# Nanobody variants against a Flavobacterium MBG domain

The target was an MBG domain-containing protein from Flavobacterium flabelliforme.

Target sequence, possibly a single domain of the protein: STTDALLTVTPKAINVSVVADNKTKVYGDANPVLTAVVTGTVNGDVIDYTLSTTATTTSAVGSYPIAVALGSNPNYTISTTDALLMVTPKAINVS

Starting nanobody, numbered sequentially like the target: QVQLQESGGGLVQAGGSLRLSCAASGNSSSLDFAGWYRQAPGKEREFVAAINKYDRTGYADSVKGRFTISRDNAKNTVYLQMNSLKPEDTAVYYCASGYFKYWGQGTQVTVSS

Predicted complex (target, then binder):
């Protein structure tokens, strides 16, 4: 690392993480509201990102991505972590 | 084109353990979303477990706490560790990737009481 000289300030991006939360629903239900935990911001800054999933009300029982998409965040170096939306069976059987 | 090959199935007593392996081959193979499904005789195929490229995992309620999915990127392989096996776990277990696009041929797991 350099220390010092006349260049006492360099721009650097602050490290931030955006970690999407896993979610679950029963087959046939509307998707839950998607959420994420954001860490590492300063000054109360808001990180520009969106969350999406490919699951729909008719998606079969299984696992689907919850993806993080970043917008413009020039003061931060951002890592993202996608999550899973679990679709579970409806409990009613014919008998 | 991706090919998936399961191994590790067999006969085991209730309370026992098995570890299934799913090896992916093909130069463009991806395990970004990999999972295990199972089908017992006379039943529809059901989801068991999934893992993404960040090692986030999801499990069917019937296997939570007993089964663990993991992956080894160097070997392009996904594993299913099955502990505390019950007769109702008896099924053909299928590996899948790409959200049902690629499937293995299945490996039989039989749990005797």
């Amino acid at each position: 690392s350099t220390t010092d000289a006349l260049l006492t300030v360099t721009p650097k991006a602050i490290n931030v993480s955006v970690v999407a939360d896993n979610k679950t629903k029963v087959y046939g239900d509307a998707n839950p509201v998607l959420t994420a935990v954001v860490t590492g911001t300063v000054n109360g800054d808001v990180i520009d990102y969106t969350l999406s999933t490919t699951a729909t009300t008719t998606s079969a029982v299984g696992s689907y991505p919850i993806a993080v998409a970043l917008g413009s965040n020039p003061n931060y170096t951002i890592s993202t972590t996608d999550a899973l939306l679990m679709v579970t069976p409806k409990a009613i059987n014919v008998s | 084109q991706v090919q998936l090959q399961e191994s590790g199935g067999g006969l085991v007593q209730a309370g026992g353990s098995l570890r299934l392996s799913c090896a992916a081959s093909g130069n463009s193979s991806s395990l970004d979303f990999a999972g295990w499904y199972r089908q017992a005789p006379g039943k529809e195929r059901e989801f068991v477990a999934a893992i993404n490229k960040y090692d986030r995992t999801g499990y069917a309620d019937s296997v939570k706490g007993r089964f663990t999915i993991s992956r080894d990127n160097a070997k392009n392989t996904v594993y299913l560790q099955m502990n505390s096996l019950k007769p109702e776990d008896t099924a053909v277990y299928y590996c899948a990737s790409g959200y049902f696009k690629y499937w293995g041929q299945g490996t039989q797991v039989t749990v005797s009481s």

All structures and changes in binding described here were inferred by computation, and none was observed in an experiment.

## The CDR2 arginine

The first substitution was R56→S, in the nanobody's CDR2. In the starting design, R56 hydrogen-bonded to the backbone of target residues A20 and D82 and lay against T81 and A83. Computed binding went down sharply, and the starting design remained the parent, the best design so far and the basis for the next variant. The serine variant could not be placed reliably on the target. Serine is probably too short to bridge two separate stretches of backbone as arginine did.

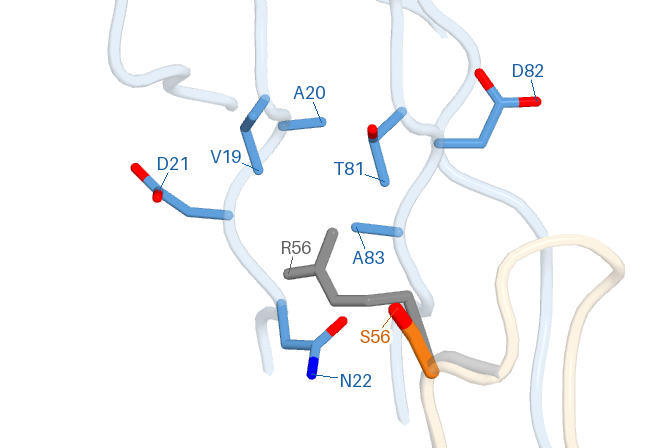
R56→S, laid onto the parent's pose near target A20, T81, D82 and A83, with the old side chain in gray, the new one in orange and target residues in blue. In every panel, a dashed line is a polar contact in that particular model; the text goes by what most predictions agree on, which may be fewer bonds.

R56→Y replaced the same link to target A20 and D82 with an aromatic side chain. Again computed binding fell steeply, no dependable pose emerged, and arginine stayed. Tyrosine has bulk and a hydroxyl, but its rigid ring presumably cannot mimic a flexible chain whose tip donates hydrogen bonds in several directions.

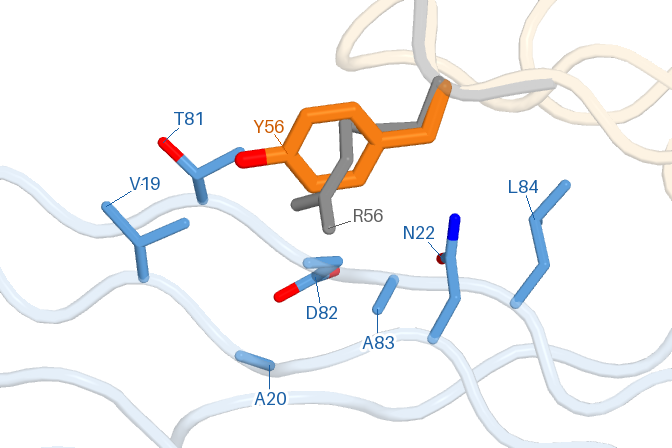
R56→Y, laid onto the parent's pose beside target A20, T81, D82 and A83.

## CDR1 and CDR3 against target Y64 and P65

In CDR1, the nanobody's F33 rested on a largely nonpolar patch formed by target Y64, P65 and L84. With F33→W, computed binding went far down, so the parent was kept. The model found no convincing arrangement of the two proteins. Tryptophan is also aromatic, which suggests that the trouble lay in fitting its larger double ring.

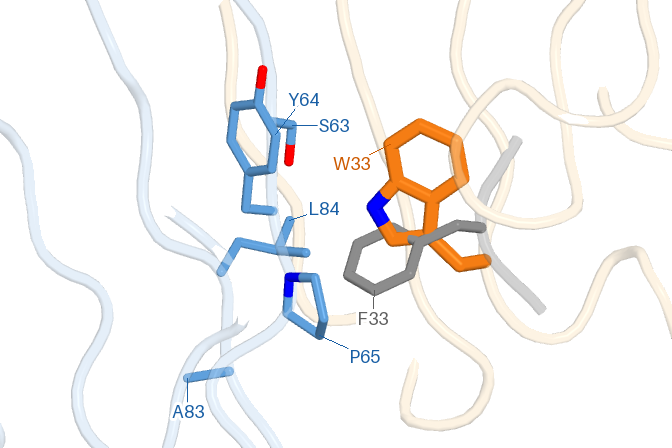
F33→W beside target Y64, P65 and L84.

The nanobody's Y99, in CDR3, leaned on target P65 at the edge of that patch. Y99→W brought a large drop in computed binding and was discarded. The variant's position on the target was uncertain, leaving no contacts to interpret, although the wider ring may have crowded the interface.

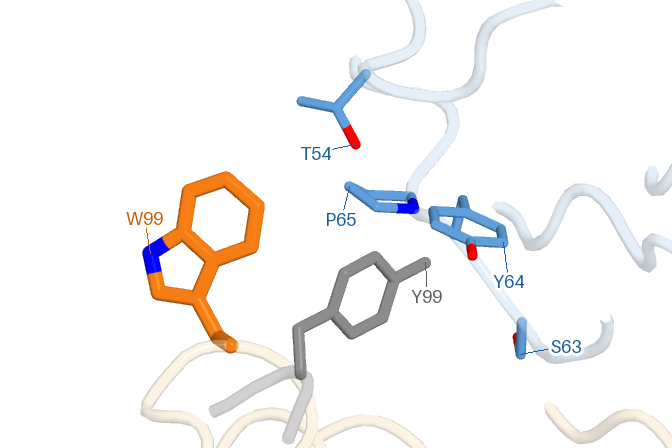
Y99→W, laid onto the parent's pose near target Y64 and P65.

Y99→V exchanged the ring that touched target P65 for a short, branched side chain. Computed binding went up, and this variant became the parent. V99 contacted both Y64 and P65 of the target, and the neighbouring nanobody residue F100 now reached Y64 as well. A compact residue probably let CDR3 settle closer, so that removing atoms from one side chain improved the fit of the loop.

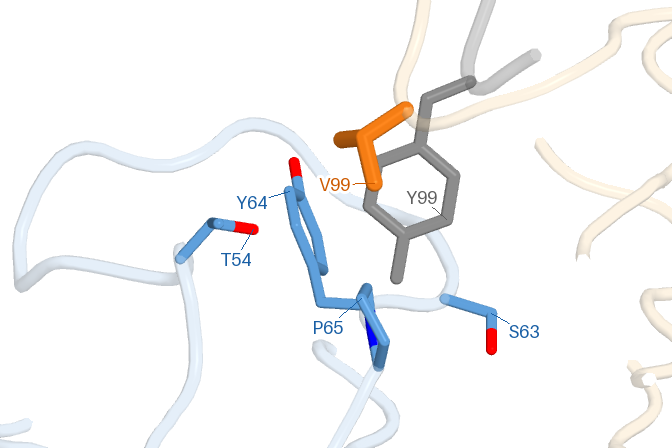
Y99→V next to target Y64 and P65.

## Contacts around target D82 and P65

In the new parent, N52 of CDR2 hydrogen-bonded to the backbone of target D82 and lay against L84. N52→S sent computed binding sharply down, and asparagine was retained. No trustworthy pose was obtained. Serine can form hydrogen bonds too, but its hydroxyl sits nearer the main chain than asparagine's amide and may have been unable to reach the same partner.

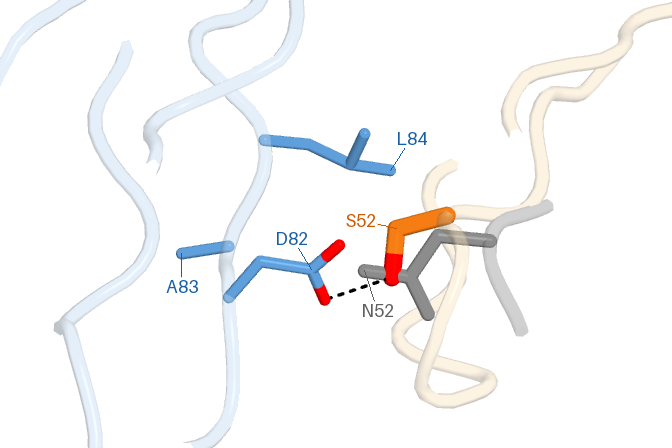
N52→S near target D82, A83 and L84.

Further along CDR2, the nanobody's Y54 covered target T80, T81 and D82. The substitution Y54→A lowered computed binding greatly and was not carried forward. Alanine only grazed T81. Its methyl group apparently gave up the surface that the ring had covered while offering no polar interaction in return.

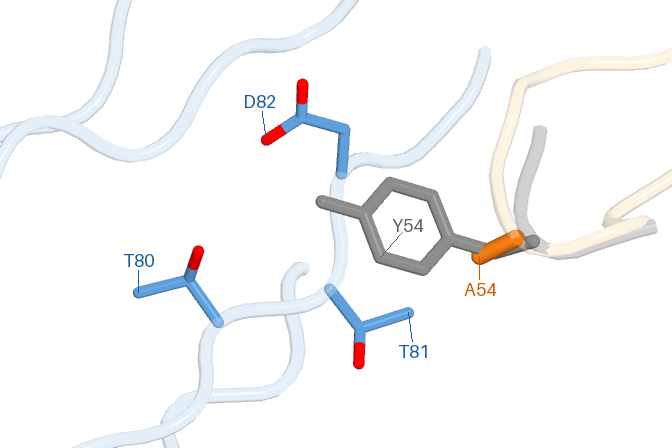
Y54→A opposite target T80, T81 and D82.

V99→L lengthened the CDR3 side chain that touched target Y64 and P65. Computed binding went down, leaving valine in place. Leucine kept the contact with P65 but lost the one with Y64. Considered with tyrosine and tryptophan, this suggested that hydrophobicity was not sufficient at position 99, and that valine's small size or its branching close to the backbone mattered.

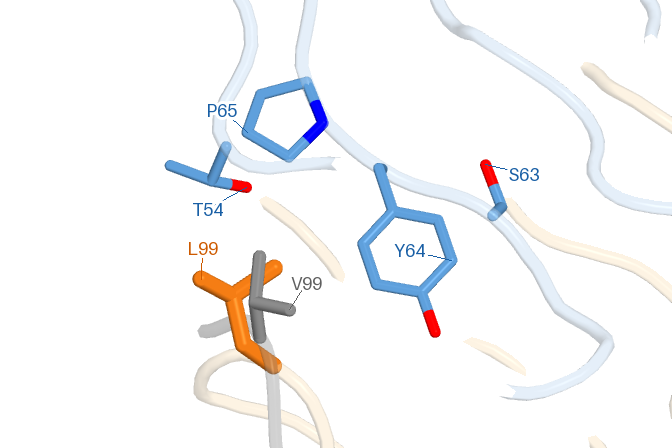
V99→L near target Y64 and P65.

F33→T put a small, partly polar residue in place of the CDR1 ring, which in this parent contacted target S63, Y64, P65 and L84. The fall in computed binding was large, and F33 stayed. The variant had no well-defined placement. Threonine probably covered too little of the patch, whereas tryptophan may have needed more room than was available.

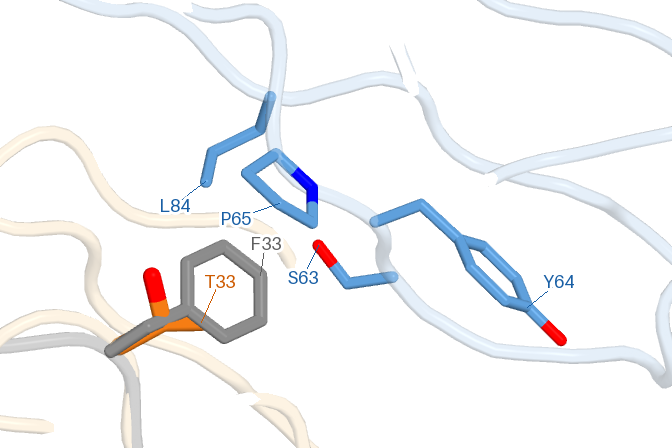
F33→T, laid onto the parent's pose by target S63, Y64, P65 and L84.

Y54→N replaced the nanobody ring lying over target T80, T81 and D82 with a short amide. Computed binding rose, and the variant, which also carried V99, became the parent. N54 still touched T81 and added a hydrogen bond to the backbone of D82. Nearby, the nanobody's K53 formed a salt bridge with D82, and its R56 came against target L84. Alanine had shown that shrinking the residue was not enough, so the gain probably came from a well-placed polar group and the adjustments around it.

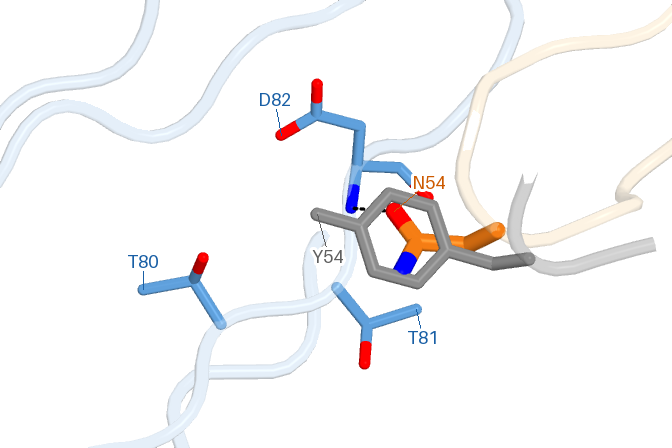
Y54→N beside target T80, T81 and D82.

N54→Q added one methylene to the nanobody side chain that touched target T81 and bonded to D82. This took computed binding down, and N54 was kept. Glutamine itself made good contacts, hydrogen-bonding to the backbone of T80 and D82 while still touching T81. Elsewhere, nanobody Y37 met target G62, R56 met A83, and T57 made a backbone hydrogen bond with target N22. However, the nanobody's N52 lost its hold on both D82 and L84, and the K53 salt bridge disappeared. The longer side chain seems to have displaced neighbours whose interactions were worth more than the new ones.

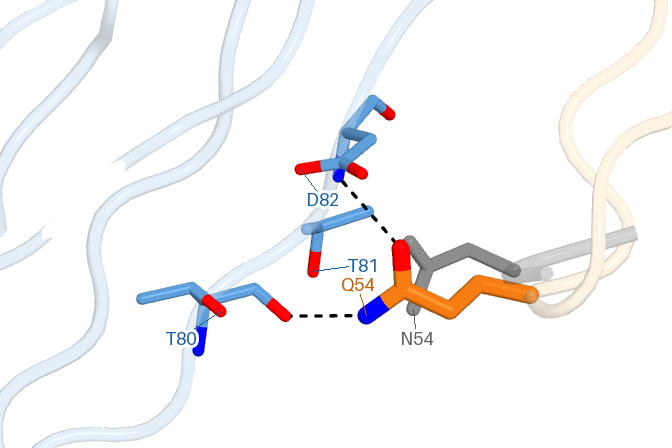
N54→Q beside target T80, T81 and D82.

## The target strands at S63 and M86

G58 of CDR2, having no side chain, only brushed target L84 and M86. With G58→D, computed binding went up, and D58 joined N54 and V99 in the parent. The aspartate hydrogen-bonded to target S63 and fitted against S63, L84 and M86. Across the interface, the nanobody's V99 gained a contact with target T54. Aspartate probably occupied space that glycine had left empty, with the serine providing a partner for its carboxylate.

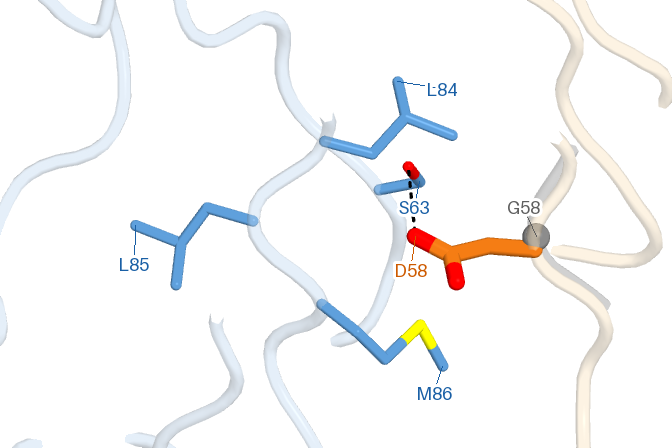
G58→D among target S63, L84 and M86.

F33→V tested a small, wholly nonpolar residue where the CDR1 ring met target S63, Y64, P65 and L84. Computed binding dropped a long way, and the parent was unchanged. No reliable complex was predicted. Because valine fared poorly as threonine had, the threonine hydroxyl was unlikely to be the whole explanation. With tryptophan also disfavored, the site appeared to need the size and flat shape of a phenyl ring.

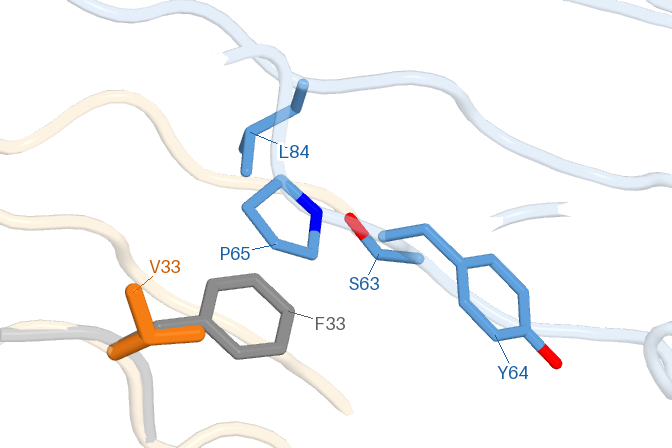
F33→V, laid onto the parent's pose by target S63, Y64, P65 and L84.

The nanobody's Y59, in CDR2, made only glancing contact with target M86. After Y59→S, computed binding stayed essentially level, and the parent kept its tyrosine. Serine had the same marginal contact with M86. The ring therefore seemed to contribute little to the interface, even though it was next in sequence to the closely engaged D58.

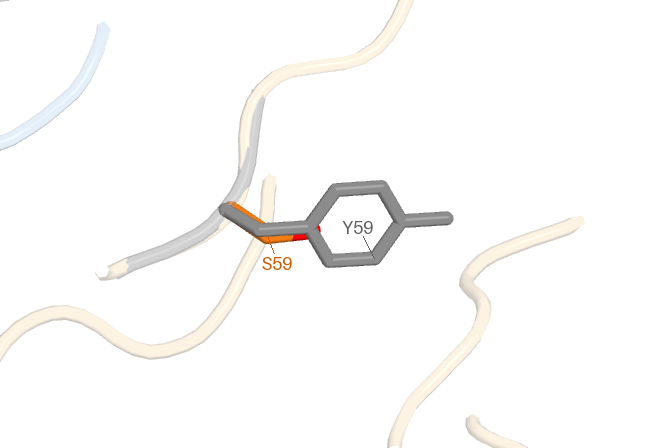
Y59→S, with no target residue near enough to be drawn.

A50→Y enlarged a CDR2 residue that just reached target S63. Computed binding went down heavily, so alanine remained. The model could not settle on a pose for the variant. A light contact need not mean spare room, and a tyrosine here may have collided with the target or with neighbouring nanobody side chains.

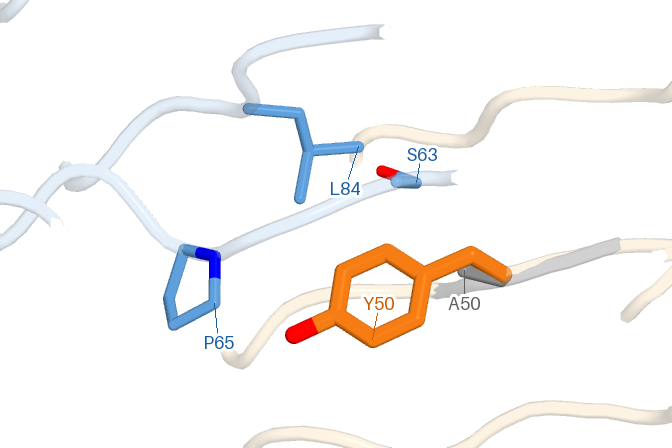
A50→Y, laid onto the parent's pose near target S63, P65 and L84.

## CDR2 along target D82, L84 and A20

N52→L exchanged the nanobody amide that bonded to the backbone of target D82 and touched L84 for a hydrocarbon of similar size. A steep decline in computed binding followed, and the substitution was dropped. Its pose was too uncertain to read. Leucine might suit L84, but its side chain cannot form a hydrogen bond. Together with the serine variant, this suggested that position 52 needed both the reach and the polarity of asparagine.

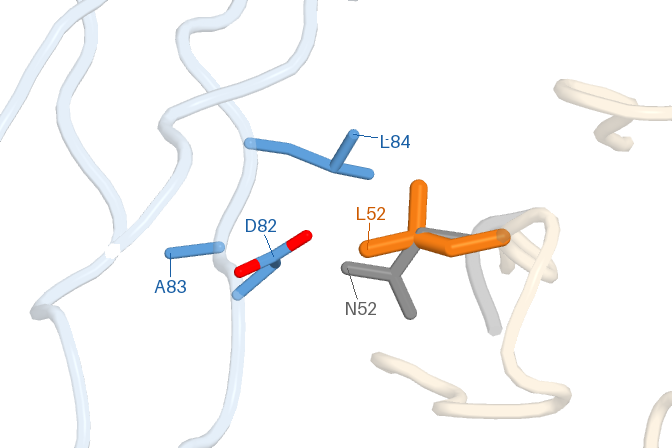
N52→L near target D82, A83 and L84.

The nanobody's D58 bonded to target S63 and sat against L84 and M86. D58→Y moved computed binding far down, and aspartate was retained. No credible placement was found. The nonpolar neighbours might seem to invite a ring, but the earlier designs had accommodated glycine and aspartate, which pointed to a space too confined for tyrosine.

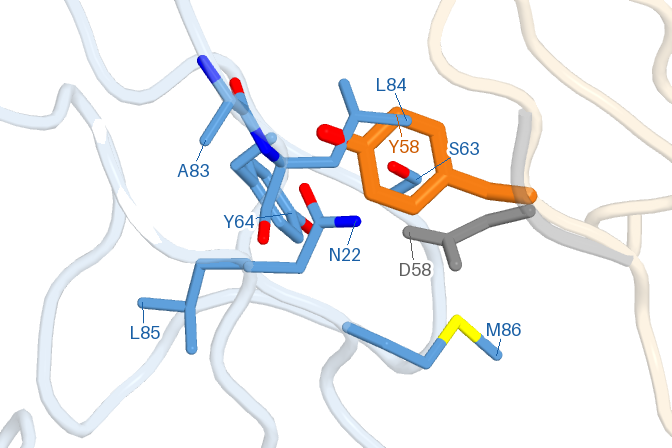
D58→Y, laid onto the parent's pose among target S63, L84 and M86.

R56→E reversed the charge of the nanobody residue that, in this parent, bonded to the backbone of target A20 and D82 and lay against L84. Computed binding fell markedly, with no dependable pose, and the parent stood. Arginine most likely donated its hydrogen bonds to backbone carbonyls, which a charged glutamate cannot do. The acidic target residues D21 and D82 may also have repelled it.

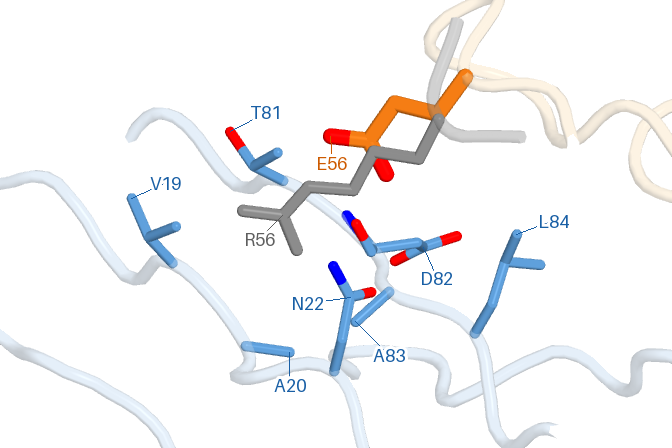
R56→E, laid onto the parent's pose near target A20, D82 and L84.

R56→G removed altogether the side chain linking the nanobody to target A20, D82 and L84. The loss in computed binding was large, and R56 stayed. The nanobody shifted on the target, and glycine made no persistent contact. Along with the serine, tyrosine and glutamate variants, this suggested that arginine helped fix the orientation of the whole binder.

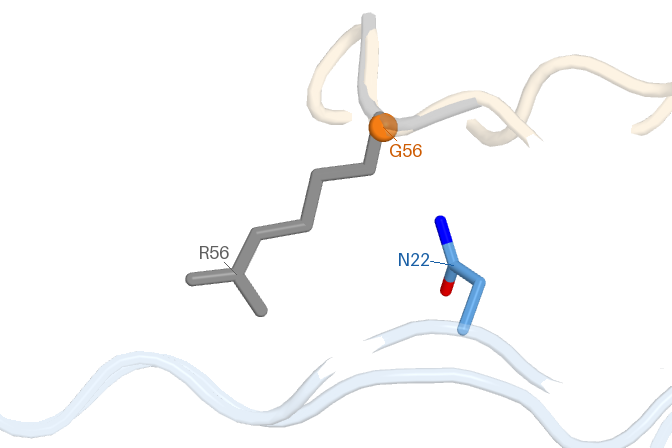
R56→G near target N22, with the parent laid onto the variant's pose.

## What the target wants from a binder

The best design carried Y54→N + G58→D + Y99→V. Its computed binding was far above that of the starting nanobody, and its interface was predicted with confidence.

Final nanobody sequence: QVQLQESGGGLVQAGGSLRLSCAASGNSSSLDFAGWYRQAPGKEREFVAAINKNDRTDYADSVKGRFTISRDNAKNTVYLQMNSLKPEDTAVYYCASGVFKYWGQGTQVTVSS

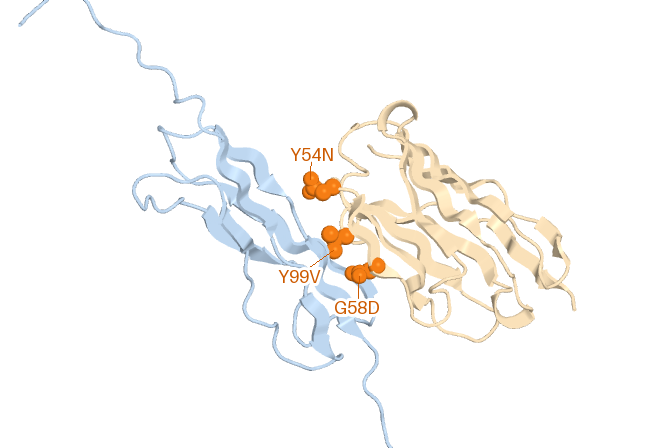
The whole final complex, with the target in pale blue, the nanobody in pale orange and the side chains that differ from the start as orange spheres.

The predictions favored a binder that combined precise polar contacts with a snug nonpolar fit. On the polar side, nanobody N52, N54 and R56 all hydrogen-bonded to the backbone of target D82, and R56 also reached A20. They called for short amides at positions 52 and 54 and a long, positively charged donor at 56. Aspartate at 58 supplied a compact partner for target S63 between L84 and M86.

On the nonpolar side, the predictions favored phenylalanine at nanobody position 33, over target S63, Y64, P65 and L84, and a small branched residue at 99, against target T54 and P65. The final model also had nanobody K53 paired with target D82, F100 against Y64, and framework residue F47 against G62, S63 and M86, although these positions were never varied. Position 59 accepted serine with little computed effect.

The changes to avoid, according to the predictions, were added bulk at nanobody positions 33, 50, 58 and 99, small residues at 33, and any of the tested replacements for N52 or R56. At position 54, alanine offered too little, and glutamine gained contacts while its neighbours lost theirs.